# A helical minibinder on a Bacteroidota DUF86 protein

The starting design is a 65-residue minibinder that lays two helices against a DUF86 domain-containing protein from Bacteroidota.

Target sequence: MPPKEVLKYILDIESLIKELENVISLHAGDYTKFSSNFMAVRTVERDLEIIGEAVRKLKEIDPHLKISGYKQIIGLRNMIVHAYDSIDPTTLWRILLKDIPVLKEEIKEIKK

Starting binder: SAEEEERRLFEEFMEEVKRIYHRAKREARSEDDFDRMYERAFDEALARYERRREEFLERVRRAAQ

All structures and effects on binding here come from computation, and none has been measured.

The binder's F10, M14 and F42 gather around the target's L97, while its Y21 and Y38 rest against the target's V102. Around this core, salt bridges reach the target's D30, R94 and E106. Each variant is compared with the reference, the best design so far, and edits always name binder residues.

## The contacts of helix 1

F10M replaces a ring that lies against the target's I24, A28, G29 and L97. The result is a large predicted loss. The variant has no reliable placement on the target, perhaps because flexible methionine fills this nonpolar patch less well than a rigid ring.

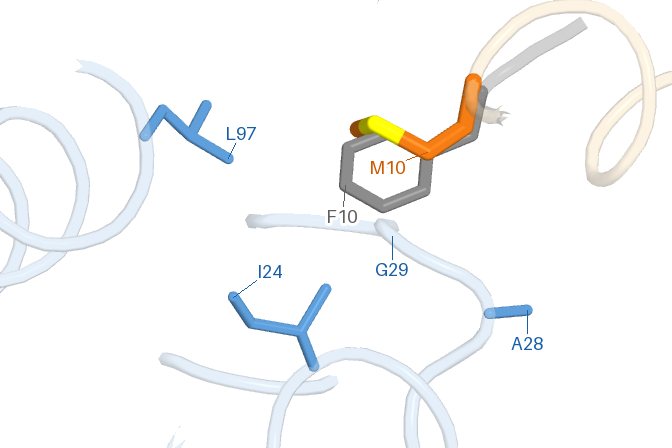
F10M beside target I24, A28, G29 and L97, with the old side chain gray, the new one orange and target residues blue. The close-ups each come from a single predicted structure, whose polar contacts are dashed; the text counts only contacts that most of the models share.

K25R/L57E changes a lysine that hydrogen-bonds to the target's S68 and pairs with its E106, along with a helix 2 leucine that has no lasting target contact. The variant badly underperforms in silico. Its pose is uncertain, and this result cannot separate the two edits.

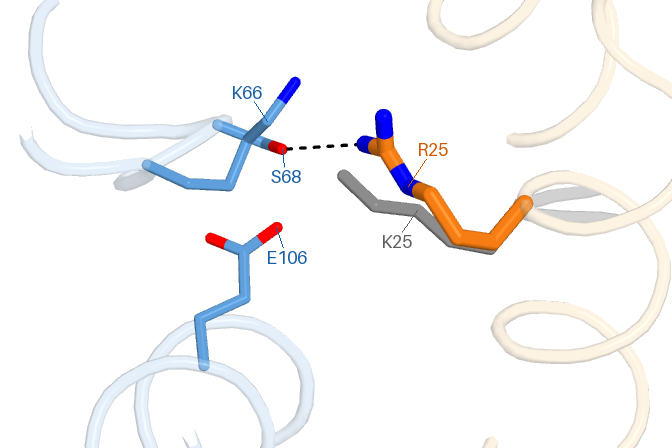
K25R with target K66, S68 and E106.

K25R alone tests the same S68 and E106 contacts. It is inferior by the score, though less severely than the pair, which suggests that L57E adds harm. Again no dependable pose emerges. Arginine keeps the charge, so its bulkier tip may fit poorly in this particular design.

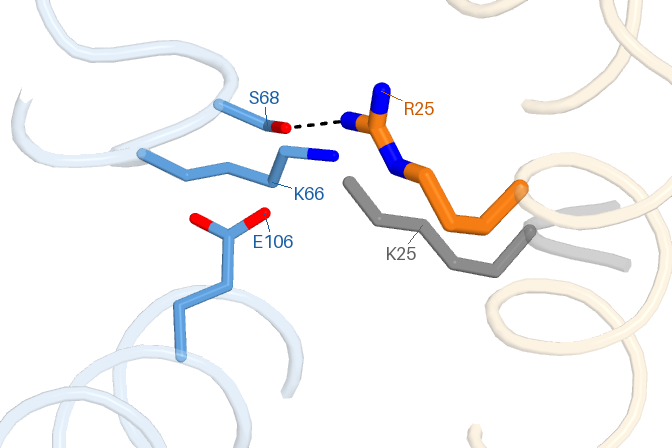
K25R near target K66, S68 and E106.

## Charges facing the target's loops

E6Q neutralizes a glutamate that sits close to the target's negatively charged D30. The edit is predicted to strengthen binding, and the variant becomes the reference. Q6 only grazes the target's A28 and D30, and the binder's Y21 loses its hydrogen bond to target E106. The likely benefit is relief of repulsion, since glutamine keeps glutamate's size without its charge.

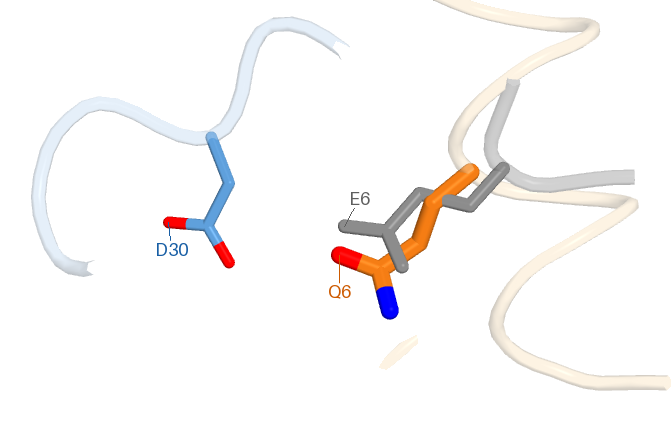
E6Q next to target D30.

E31D/E54R alters two helix 2 glutamates, neither in regular contact with the target. This variant is superior by the score and takes over as the reference, carrying E6Q with it. D31 forms a salt bridge with the target's K66, while R54 finds no steady partner. The shorter acid may present its charge better to K66, but R54 could contribute indirectly, so neither edit gets sole credit.

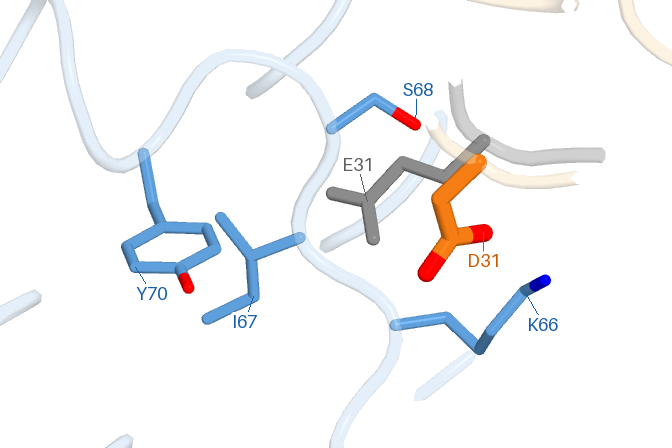
E31D with target K66, I67, S68 and Y70.

K18A/R53Q removes a lysine with no persistent target contact and an arginine paired with the target's D30. Together the edits are expected to hurt. A18 stays out of contact, and Q53 hydrogen-bonds to the backbone of target G29. Either the lost salt bridge or the reduced positive charge could be responsible.

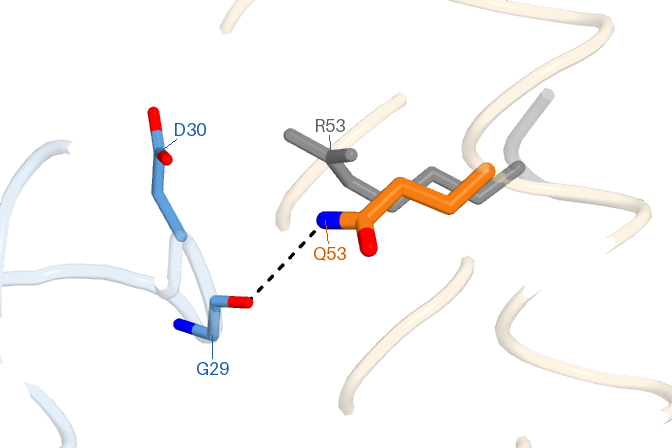
R53Q by target G29 and D30.

R53Q by itself changes only the arginine that pairs with D30. Predicted binding is essentially unchanged, and the reference stays. Q53 just brushes target G29, while the binder's K18 now lies against target E105, near the like-charged K108. The D30 bridge appears dispensable, so the previous loss probably comes from K18A or from the combination.

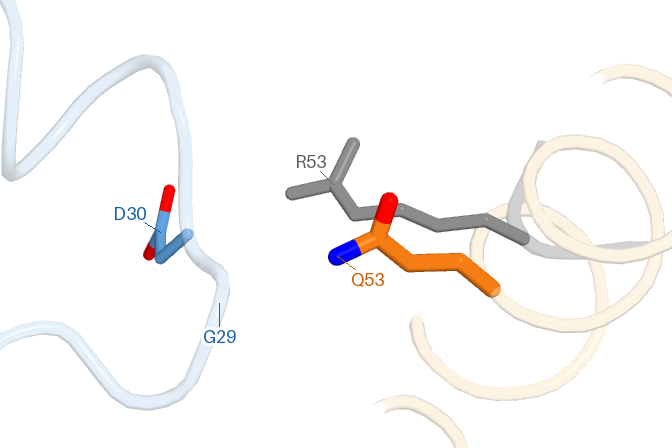
R53Q alongside target G29 and D30.

## Along the target helices bearing R94 to E106

Y21R replaces a tyrosine resting on the target's V102 and E105. The variant ties with the reference in silico and is not kept. R21 lies along target P101, V102 and E105 and forms a salt bridge with E105, as does the binder's K25, while the binder's F34 leaves target S68. Arginine's long stem can plausibly stand in for the ring, but the added bridges bring no net benefit.

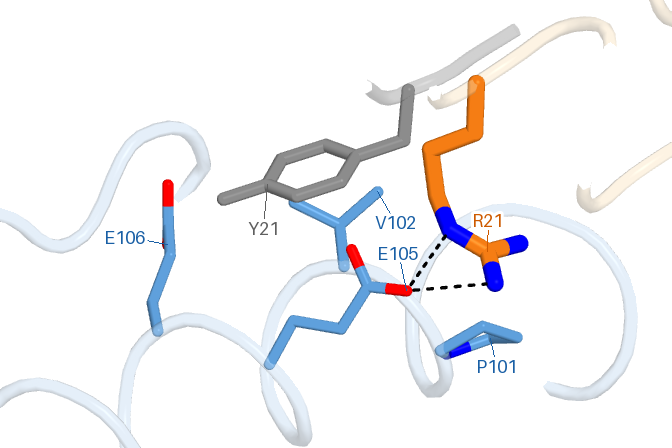
Y21R with target P101, V102, E105 and E106.

F13L/E39D changes a phenylalanine that skims the target's L97 and a glutamate paired with its R94. The pair makes little difference by the score and is set aside. L13 still skims L97, D39 lies against target K98 and pairs with it instead, and the binder's F34 again loses target S68. With two basic residues nearby, one salt bridge may simply substitute for another.

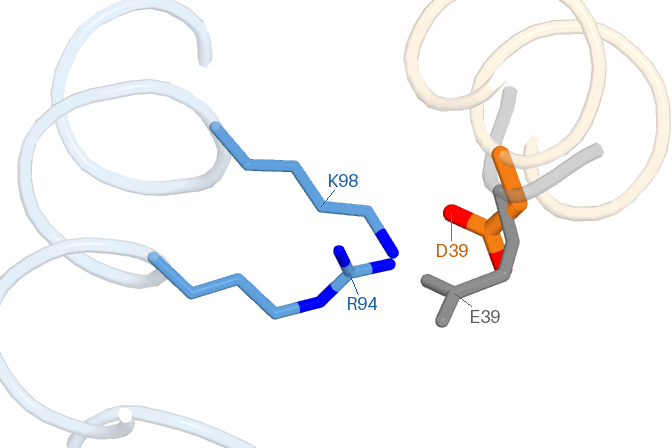
E39D near target R94 and K98.

L46F enlarges a leucine that makes only glancing contact with the target's R94. It is predicted to weaken binding. F46 reaches target L97, and the binder's R53 loses its bridge to target D30. That loss alone is an unlikely cause, given R53Q. The ring may instead crowd the residues already around L97.

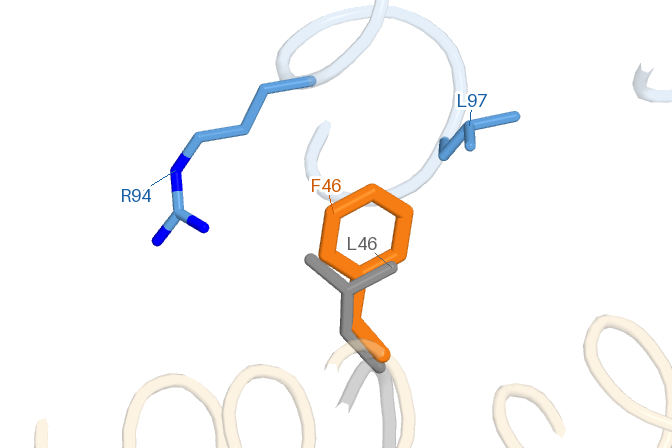
L46F with target R94 and L97.

## The polar edge at K66 and E106

K25R is now made in the reference containing E6Q/E31D/E54R, where K25 pairs with the target's E106 but sits near its positive K66. The predicted effect is neutral, so lysine stays. R25 keeps the E106 bridge and hydrogen-bonds to target S68. The same edit is unfavorable in the starting design, so its cost seems to depend on the background, perhaps because the improved interface holds its pose more readily.

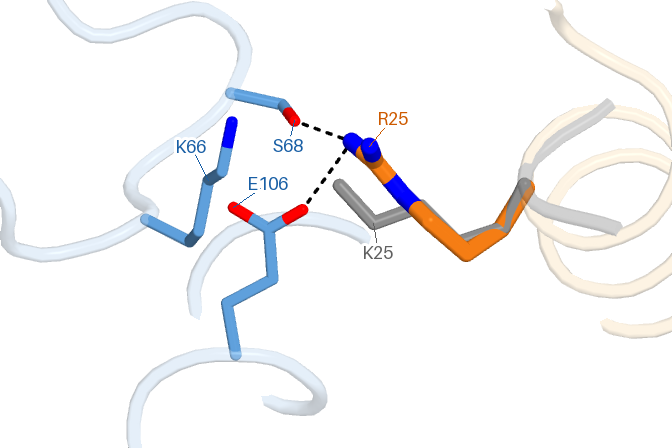
K25R among target K66, S68 and E106.

## Around L97 and the G29 loop

F10Q puts an amide in place of the ring covering the target's I24, A28, G29 and L97. The variant is far inferior by the score. It cannot be placed with confidence, probably because burying a polar group on this patch costs it contact with water and offers little in return.

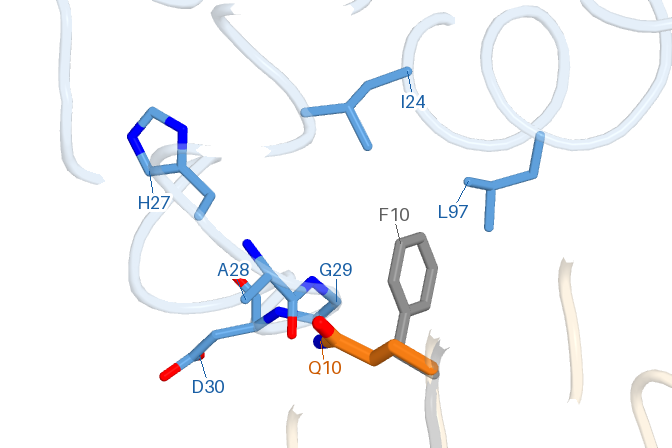
F10Q, laid onto the earlier design's pose, with target I24, H27, A28, G29, D30 and L97.

Y38W/F42N changes neighboring rings on helix 2. Y38 lies on the target's K98 and V102 and hydrogen-bonds to the K98 backbone, while F42 covers target L97 and K98. A large predicted loss follows, with no trustworthy pose. Tryptophan adds bulk and lacks tyrosine's hydroxyl, and asparagine gives up a broad nonpolar surface. Either edit could be to blame.

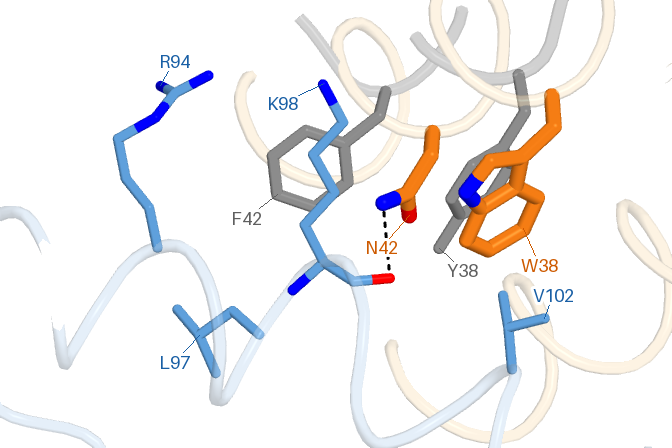
Y38W/F42N with target R94, L97, K98 and V102.

R53N shortens and neutralizes the arginine paired with the target's D30. In silico the variant is level with the reference, which is retained. N53 makes no consistent target contact, further evidence that this bridge contributes little.

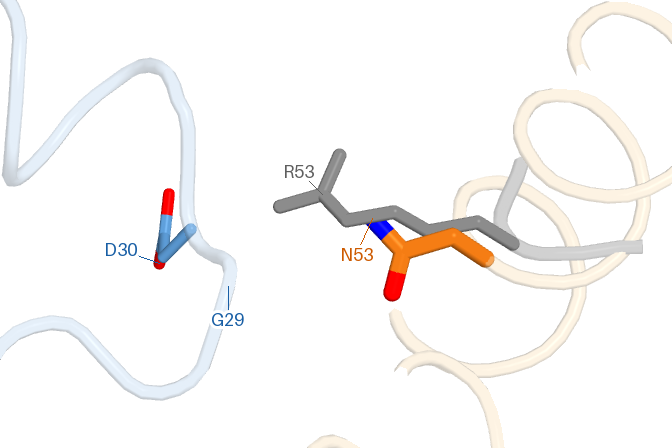
R53N near target G29 and D30.

F10L/Y49H replaces the ring on the target's I24, A28, G29 and L97, and a tyrosine that hydrogen-bonds to the G29 backbone in the reference. No real change in binding is expected, and the edits are not kept. L10 touches I24 and G29, while H49 has no steady contact. The binder's M14 shifts from target L97 to P101, its K18 meets target E105, and its E3 pairs with target K33. Branched, nonpolar leucine may preserve packing that methionine and glutamine cannot, although Y49H and the rearranged contacts could mask a cost.

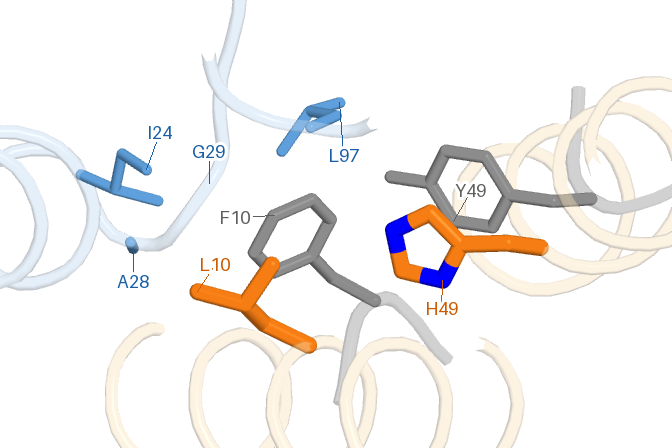
F10L/Y49H with target I24, A28, G29 and L97.

F42Y adds a hydroxyl to the ring lying on the target's L97 and K98. This is predicted to weaken binding sharply. The model settles on no convincing pose, suggesting that the site lacks either room or a partner for a polar group. That would also fit the result for Y38W/F42N.

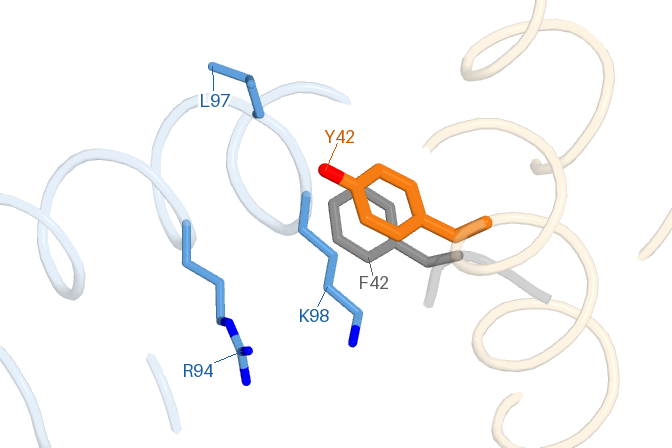
F42Y with target R94, L97 and K98.

## What the target asks of a binder

The best design carries E6Q/E31D/E54R. It is far superior to the start by the score, and its interface is predicted with confidence.

Final binder: SAEEEQRRLFEEFMEEVKRIYHRAKREARSDDDFDRMYERAFDEALARYERRRREFLERVRRAAQ

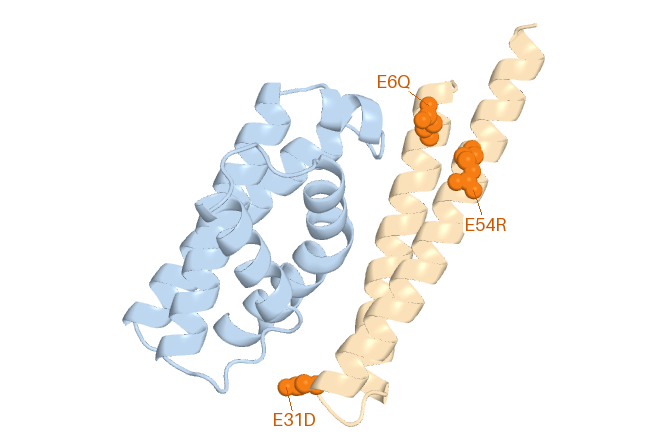
The final complex, with the target pale blue, the binder pale orange and side chains that differ from the start as orange spheres.

The predictions favor a closely fitted nonpolar core around the target's L97, carried by phenylalanine at binder positions 10 and 42. Leucine at 10 is tolerated alongside Y49H. The binder's M14 and Y38 complete this core in the model, though neither is tested alone. Methionine or glutamine at 10, tyrosine at 42 and phenylalanine at 46 are best avoided.

At the rim, the predictions favor a neutral residue over an acid at binder position 6, near the target's D30. They also favor D31, facing target K66, together with R54. Binder position 21 accepts tyrosine or arginine, position 53 tolerates neutral amides, and lysine is the safer choice at 25 and probably at 18. Extra salt bridges do not reliably help, so the computed results favor preserving the core's fit and relieving repulsion at the target's D30.